# Designing a minibinder against Sebaldella PtsN

A histidine on a β-strand, with hydrophobic side chains and basic residues nearby, marks this site on PtsN, a PTS IIA-like nitrogen-regulatory protein from Sebaldella. All structures here are computed, and every verdict on binding comes from a predicted interface, not a measurement.

Target sequence: MSTGLLKKENIILDMDTEKKDEVIVSLAGKLQKEGIVTNFDGFLKDIYAREEMDNTAVGFGVAIPHGKSEWIKDARLAFARLTKEINWGDEDEYVKYVFLIAVPAGEASKHIEVLAGLSQKILDEKFREKLDTASLEEVLEMING

Starting binder, 63 residues: MSEEAREELEEGLEAIEELRNKVMKNEKFRKPGRKFVQILMDLLEDEIEEFEAEEAAEAEEEQ

Co-folded model of the target and the binder:
Amino acid sequence: MSTGLLKKENIILDMDTEKKDEVIVSLAGKLQKEGIVTNFDGFLKDIYAREEMDNTAVGFGVAIPHGKSEWIKDARLAFARLTKEINWGDEDEYVKYVFLIAVPAGEASKHIEVLAGLSQKILDEKFREKLDTASLEEVLEMING
Amino acid sequence: MSEEAREELEEGLEAIEELRNKVMKNEKFRKPGRKFVQILMDLLEDEIEEFEAEEAAEAEEEQ
């Protein structure tokens, strides 16, 4: 049972794509299907406005695209593990794990402690090694726990 | 900005500072860790600006 920011329906395991846009759009689509997005195009615009300023590849095969948006009702994460590393922007910025972060505008402060905690987990090599083979239930526990 | 929102912002900033301190202690985390810190600060940007504007206005009224 999970009450954290990541829900089972917002996880995509072993996504086979070479396109950054497909990953972002698919994850945002999961959040829309869950019902927390009130304007999909508006939400995507907010995500891309941020991504275009400085892409969100953080290293270690991880990217964290995000949208602070008036079109988000509740804070959420969506997660994708890709079948292979793909280019996220600049040369040598390859990504295999993508965490989409959605926060309602003006409410980011409510979730920063959880997101900082997630950041610390991602910096841990053993956490990243487990992500490579984790089942859907394991991903849920690792990210929400 | 409400008192609850101010407290949440302060707690969020403390959490980011704690992350920053941990990142600085391990050189192999320094670049990815700084990017995490920057992204979290970016998320708070509007709330920080609102807080700072309210403090400036309150300081002028108290003078």
């Amino acid at each position: 049972m999970s009450t954290g920011l990541l829900k089972k329906e917002n996880i995509i395991l072993d996504m086979d794509t070479e396109k950054k846009d497909e990953v972002i759009v698919s994850l945002a689509g999961k959040l829309q299907k869950e019902g927390i997005v009130t304007n999909f195009d508006g939400f995507l615009k907010d995500i891309y406005a941020r991504e275009e300023m400085d892409n969100t590849a953080v290293g270690f095969g991880v990217a964290i695209p995000h949208g602070k948006s008036e079109w988000i009702k509740d804070a959420r994460l969506a997660f994708a593990r890709l079948t292979k590393e793909i280019n996220w922007g600049d040369e040598d910025e390859y990504v295999k794990y993508v965490f989409l972060i959605a926060v309602p505008a003006g409410e980011a402060s409510k979730h920063i402690e959880v997101l900082a905690g997630l950041s610390q987990k991602i910096l841990d090599e053993k956490f990243r090694e487990k992500l490579d083979t984790a089942s859907l239930e394991e991903v849920l526990e690792m990210i929400n726990g | 900005m409400s008192e609850e929102a101010r407290e949440e912002l302060e707690e969020g900033l403390e959490a980011i500072e704690e992350l920053r301190n941990k990142v600085m202690k391990n050189e192999k985390f320094r670049k990815p860790g700084r990017k995490f810190v920057q992204i979290l600060m970016d998320l708070l940007e509007d709330e920080i600006e609102e807080f700072e504007a309210e403090e400036a206005a309150e300081a002028e009224e108290e003078q």

The binder presents two helices joined by a loop. Its second helix lies across the target's histidine, H66, while its first runs along the target helix bearing S109, I112, E113 and Q120. Each round makes replacements in the binder and compares the result with the incumbent, the best design so far.

## Round 1

What does F36I do in the second helix?

The modelled interaction gets stronger, and this variant becomes the incumbent. Isoleucine keeps phenylalanine's contacts with target V58, I64, S119 and L123, giving up I122, while binder L43 loses a backbone hydrogen bond to target K68. A compact aliphatic group may fit this hydrophobic patch more comfortably than a ring.

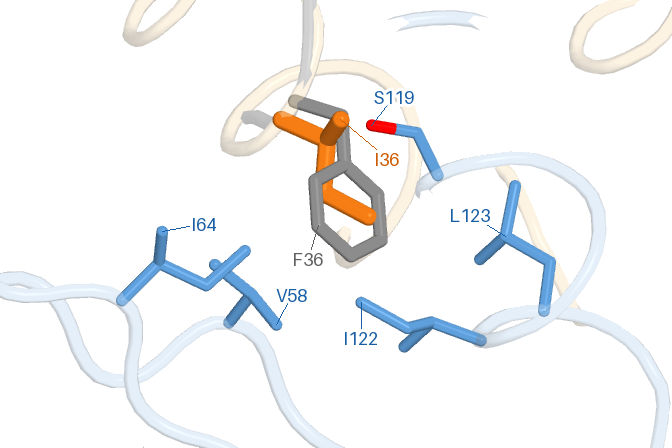
F36I beside target V58, I64, S119, I122 and L123, with the old side chain gray, the new one orange and target residues blue. In every panel, a dashed line is a polar contact in that particular model; a bond that most other predictions lack is treated as absent in the text.

## Round 2

How does E11K/I39H/L43F fare?

It ranks far lower and is discarded. K11 removes a like-charge pairing with target E113 but hardly reaches that residue. H39 adds a hydrogen bond to target R50, and F43 extends leucine's packing to target K68, V103, A108 and L115. Binder I36 and D42 lose contacts, however, so the rings may displace the helix.

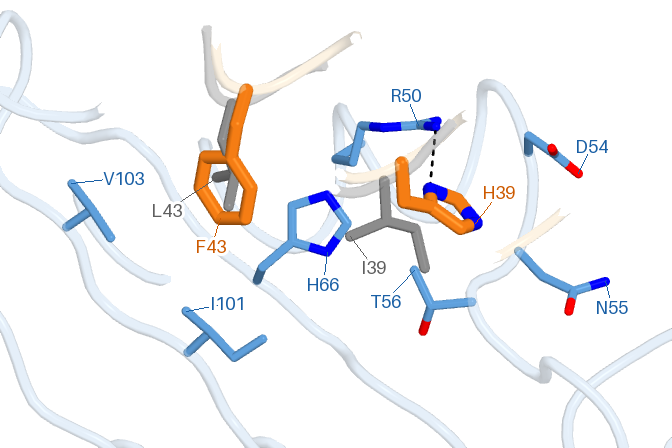
L43F and I39H among target R50, T56, H66, I101 and V103.

## Round 3

What follows from I16Q/L43Y?

The pair is predicted to impair binding severely, and no reliable pose emerges. In the incumbent, both positions pack against target I112, with L43 also meeting H66 and I101. Polar glutamine or bulky tyrosine could spoil that nonpolar fit.

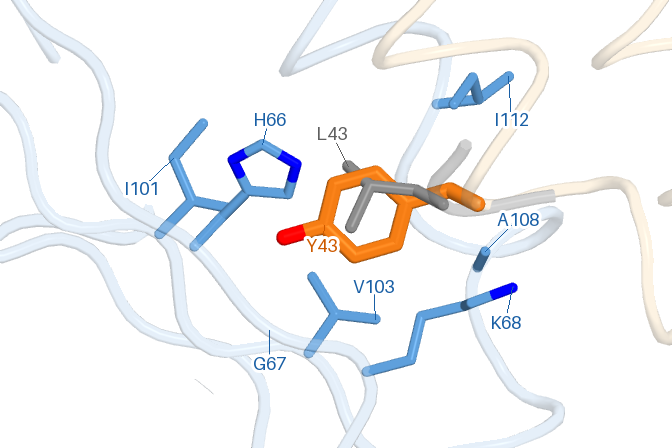
L43Y near target H66, K68, I101 and I112.

## Round 4

Does F29Y/L40S/L44M change the ranking?

It ranks much lower. Y29, in the loop, keeps target F60 but loses L123. S40 trades packing on target I112, L115 and A116 for a hydrogen bond to S119, and M44 retains only I112, leaving A108 and S109. One new polar bond probably cannot repay so much lost packing.

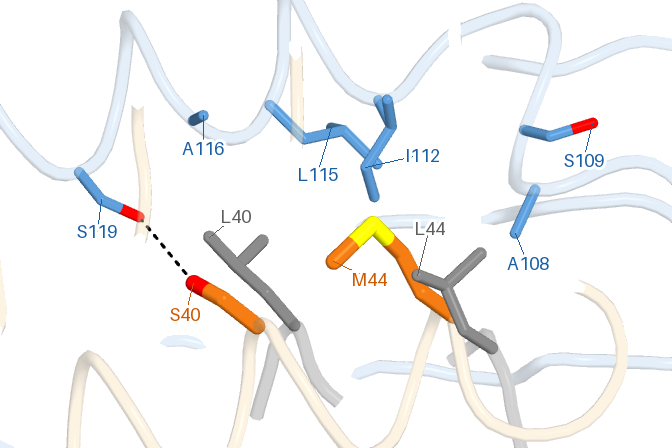
L44M and L40S facing target A108, S109, I112, L115, A116 and S119.

## Round 5

What happens with G33N/K35D, early in the second helix?

The modelled interaction gets much weaker. N33 gains packing on target F60, but D35 loses lysine's hydrogen bonds to the backbone of target N55 and A57. Binder P32, I36 and I39 also shed contacts, suggesting that this end of the helix shifts.

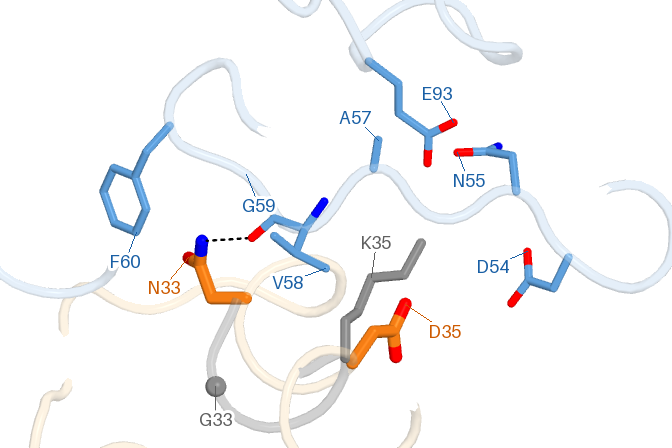
K35D and G33N near target N55, A57, V58, F60 and E93.

## Round 6

What is the effect of G12A/L44I, with a replacement in each helix?

The pair is computed to be favorable and is carried forward. G12 only grazed target I112, whereas alanine packs on it and on S109. I44 keeps leucine's partners, target A108, S109 and I112. Binder D46 gains a hydrogen bond to the target's G106 backbone, though I39 leaves T56. Alanine may fill a gap and steady its helix, but neither replacement is tested alone.

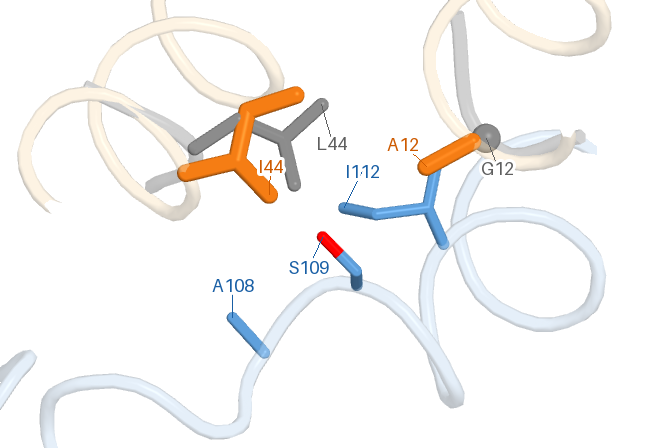
L44I and G12A against target A108, S109 and I112.

## Round 7

How does L9V/E18R/F29I compare?

It ranks higher and takes over as incumbent. E18 had no lasting target contact, but arginine forms a salt bridge with target E113. I29 preserves packing on target F60 and L123, and position 9 still just brushes S109. Binder K35 gains a salt bridge to target E93 while losing its bond to N55. The added charge pairing is a plausible cause, although the credit belongs to the set.

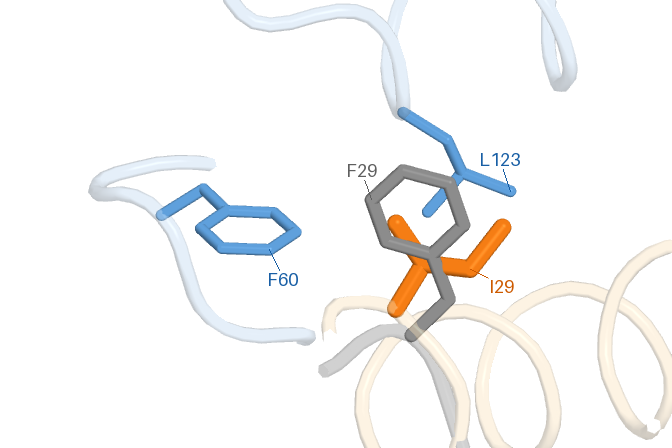
F29I beside target F60 and L123.

## Round 8

Where does K35F/I39Q/D46Q rank?

It falls far below the incumbent, without a dependable pose. The replacements remove the charges behind the salt bridges from binder K35 to target E93 and from D46 to target K68. They also put a polar amide where I39 packed on target I64 and H66. Any of these could contribute.

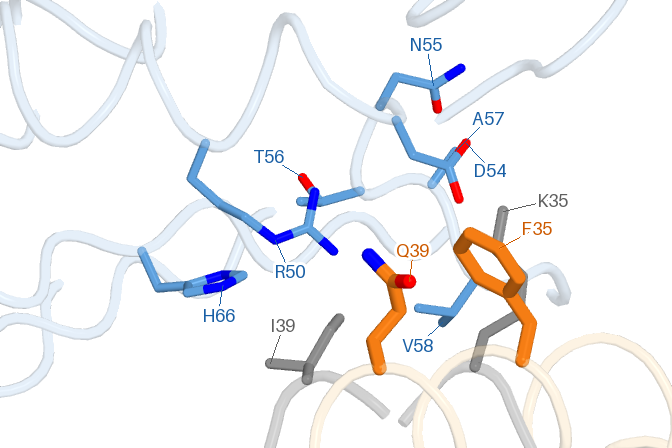
K35F and I39Q near target R50, A57, V58 and H66, with the variant laid onto the earlier design's pose.

## Round 9

What does E8D do in the first helix?

The ranking holds about level, so the incumbent stays. Aspartate still packs on target K110 and adds S109. Either acid seems to suit this spot beside a lysine.

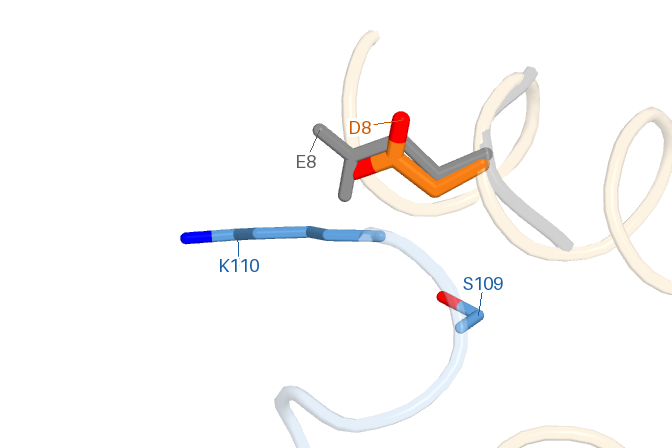
E8D next to target S109 and K110.

## Round 10

What comes of K22T/K35A?

Predicted binding is essentially unchanged. T22 gives up the hydrogen bond and packing with target Q120. A35 keeps target V58 but loses the A57 hydrogen bond and E93 salt bridge. These lysine contacts appear dispensable, perhaps because water competes well for them.

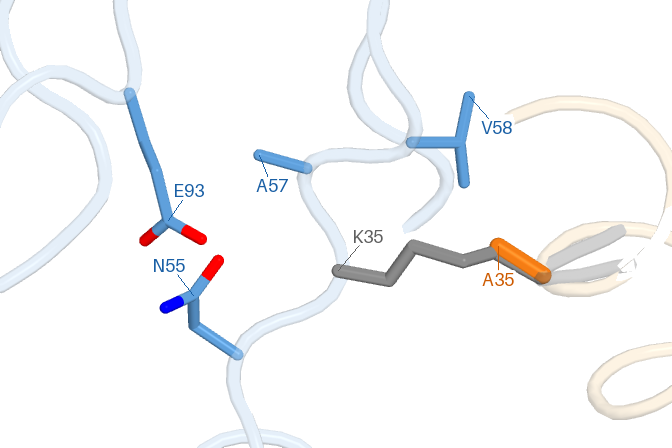
K35A near target N55, A57, V58 and E93.

## Round 11

How does E8D/K35A/E54D perform?

It ranks alongside the incumbent. D8 again meets target S109 and K110, A35 keeps only V58, and neither acid at binder position 54 makes a steady target contact.

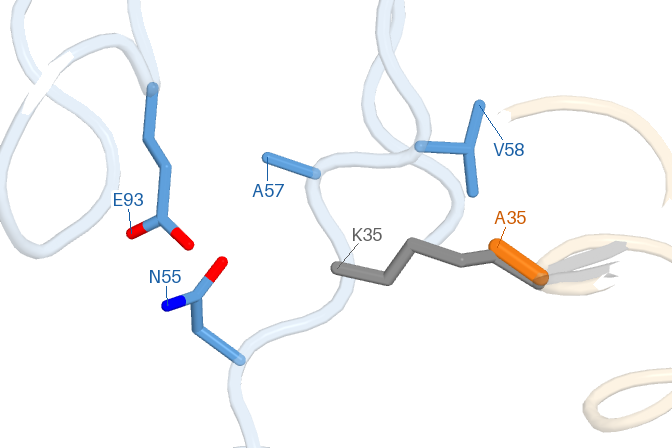
K35A with target N55, A57, V58 and E93.

## Round 12

Does R20Y/Q38D alter the modelled interaction?

Its strength stays about the same. Neither position engages the target consistently, before or after. Binder D42 picks up a hydrogen bond to target H66, without evident benefit.

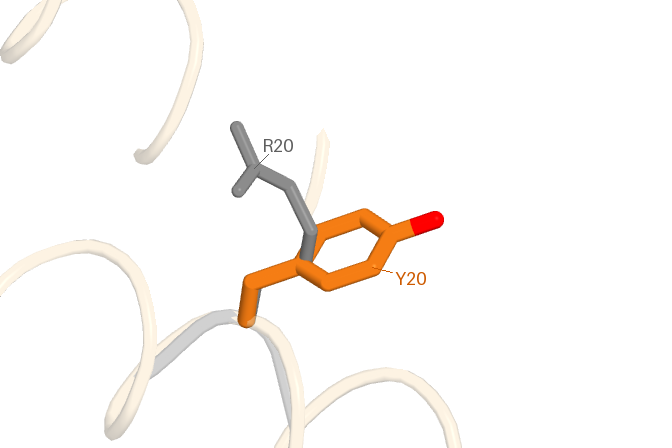
R20Y, with no target residue close enough to be drawn.

## Round 13

What is the result of E47H in the second helix?

It is computed to be unfavorable and is dropped. Glutamate accepts hydrogen bonds from the backbone of target A108 and S109, at the start of a helix. Histidine loses these, although it bonds to the G106 backbone and still to S109, and binder L43 slips off target I101. A carboxylate probably suits the exposed amides and partial positive charge of this helix end better.

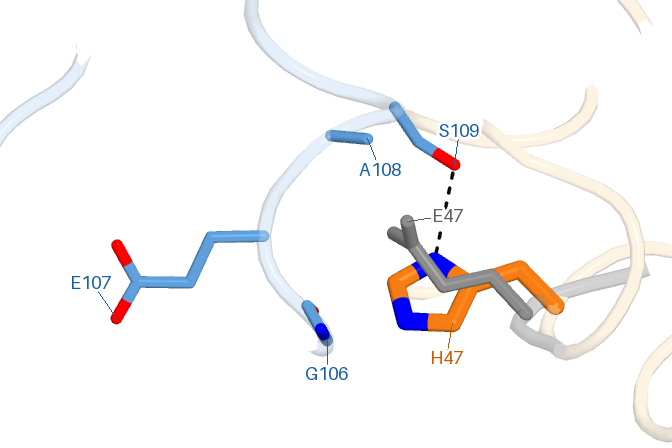
E47H beside target G106, E107, A108 and S109.

## Round 14

How does S2T/E8D/E58S fare?

It is computed to be roughly neutral. Binder positions 2 and 58, near the chain ends, have no stable target partners in either form, and D8 repeats its packing on target S109 and K110.

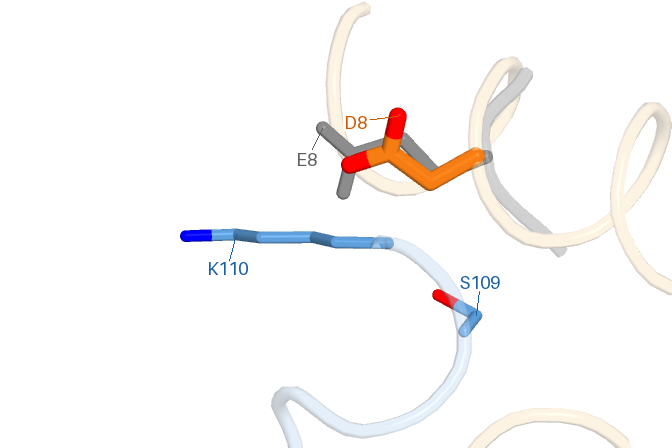
E8D alongside target S109 and K110.

## Round 15

What does K35P/L43W/E47S do?

The set is predicted to impair binding greatly and yields no trustworthy pose. Proline can distort a helix, tryptophan may crowd the space leucine fills against target H66, I101 and I112, and serine lacks glutamate's charge and reach. Their effects cannot be separated.

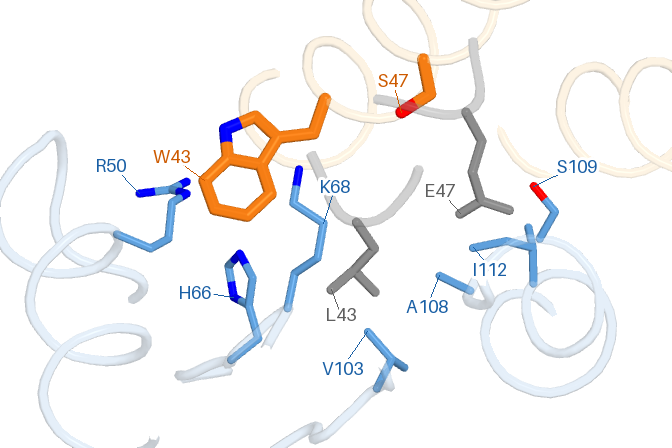
L43W and E47S near target H66, K68, A108, S109 and I112, with the variant laid onto the earlier design's pose.

## Round 16

Does E17Q/K22D/K28R move the ranking?

It hardly moves. Position 17 stays clear of the target, and D22 still hydrogen-bonds to target Q120. R28 forms a salt bridge with target E125, where lysine only skimmed F60, while binder K35 loses its bridge to E93. These peripheral pairings seem to count for little.

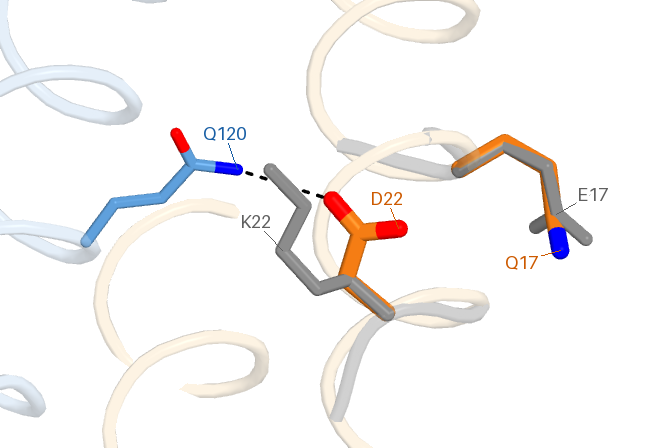
K22D and E17Q, with target Q120.

## Round 17

What does K35A do by itself?

The modelled interaction is about as strong as before. Alanine retains packing on target V58 without the bonds to A57 and E93. Simply losing lysine is therefore unlikely to explain rounds 5, 8 and 15; the incoming residues or accompanying replacements are likelier causes.

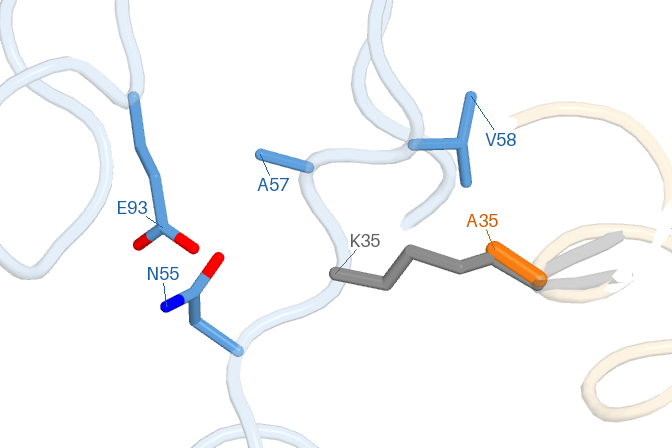
K35A facing target N55, A57, V58 and E93.

## Round 18

How does R6K compare?

It ranks about even with the incumbent. The replacement conserves a positive charge early in the first helix, where neither side chain holds a target contact.

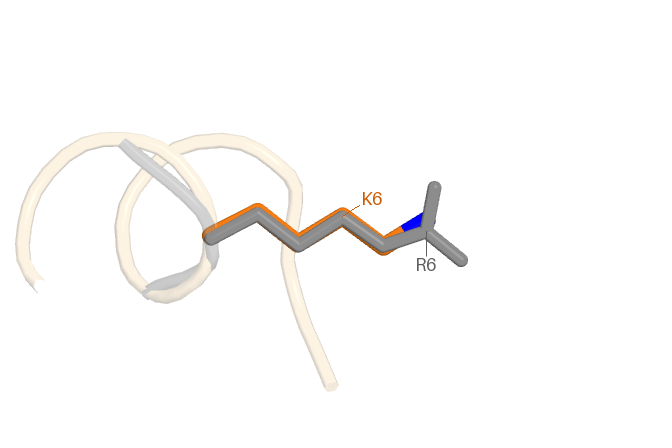
R6K, with no target residue near enough to be shown.

## Round 19

What follows from L19F/I36N/L40M?

The modelled interaction gets far weaker, and the pose is uncertain. N36 puts a polar group where isoleucine met target V58, I64 and L123, a likely cost. F19 adds bulk at the contact with target Q120, and M40 reshapes the side chain that packed on I112 and A116, so either could share responsibility.

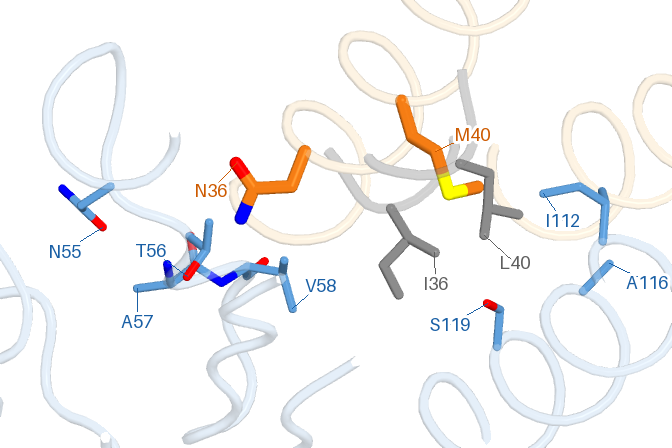
I36N and L40M near target V58, I112, A116 and S119, with the variant laid onto the earlier design's pose.

## The best design

The incumbent from round 7 is the overall best, carrying L9V/G12A/E18R/F29I/F36I/L44I. It ranks far higher than the starting binder, and its interface is predicted with confidence.

Final sequence: MSEEAREEVEEALEAIERLRNKVMKNEKIRKPGRKIVQILMDLIEDEIEEFEAEEAAEAEEEQ

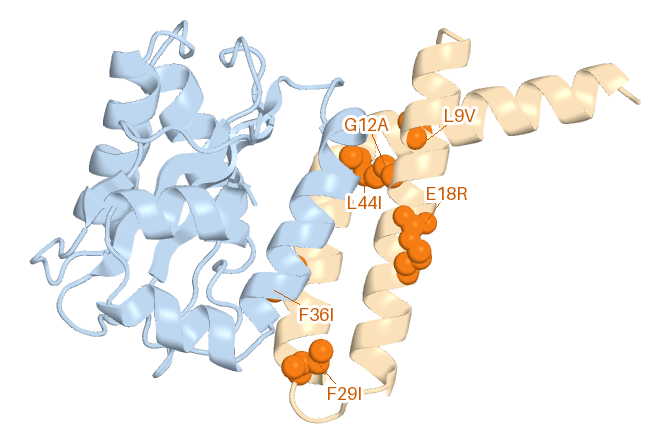
The whole final complex, with the target pale blue, the binder pale orange and side chains that differ from the start as orange spheres.

## What this target wants

The predictions favor an aliphatic face on the binder's second helix. Isoleucines at 36 and 39 cover target V58, I64, H66 and L123, while L40, L43 and I44 gather around target I112. Binder A12 and I16 join that cluster from the first helix, and I29 meets target F60 and L123.

Around this core, they favor glutamate at 47, capping the target helix at A108 and S109. The best design also pairs binder D42 with target R50, D46 with K68, and R18 with E113, though none of these is tested alone. Binder positions 8 and 22 tolerate the replacements tried, and alanine serves as well as lysine at 35.

The predictions argue against histidine at 47. Aromatic rings at 43 and polar side chains at 16, 36, 39 or 40 are also best avoided, with the caveat that each appears only in combinations, all of which rank far lower.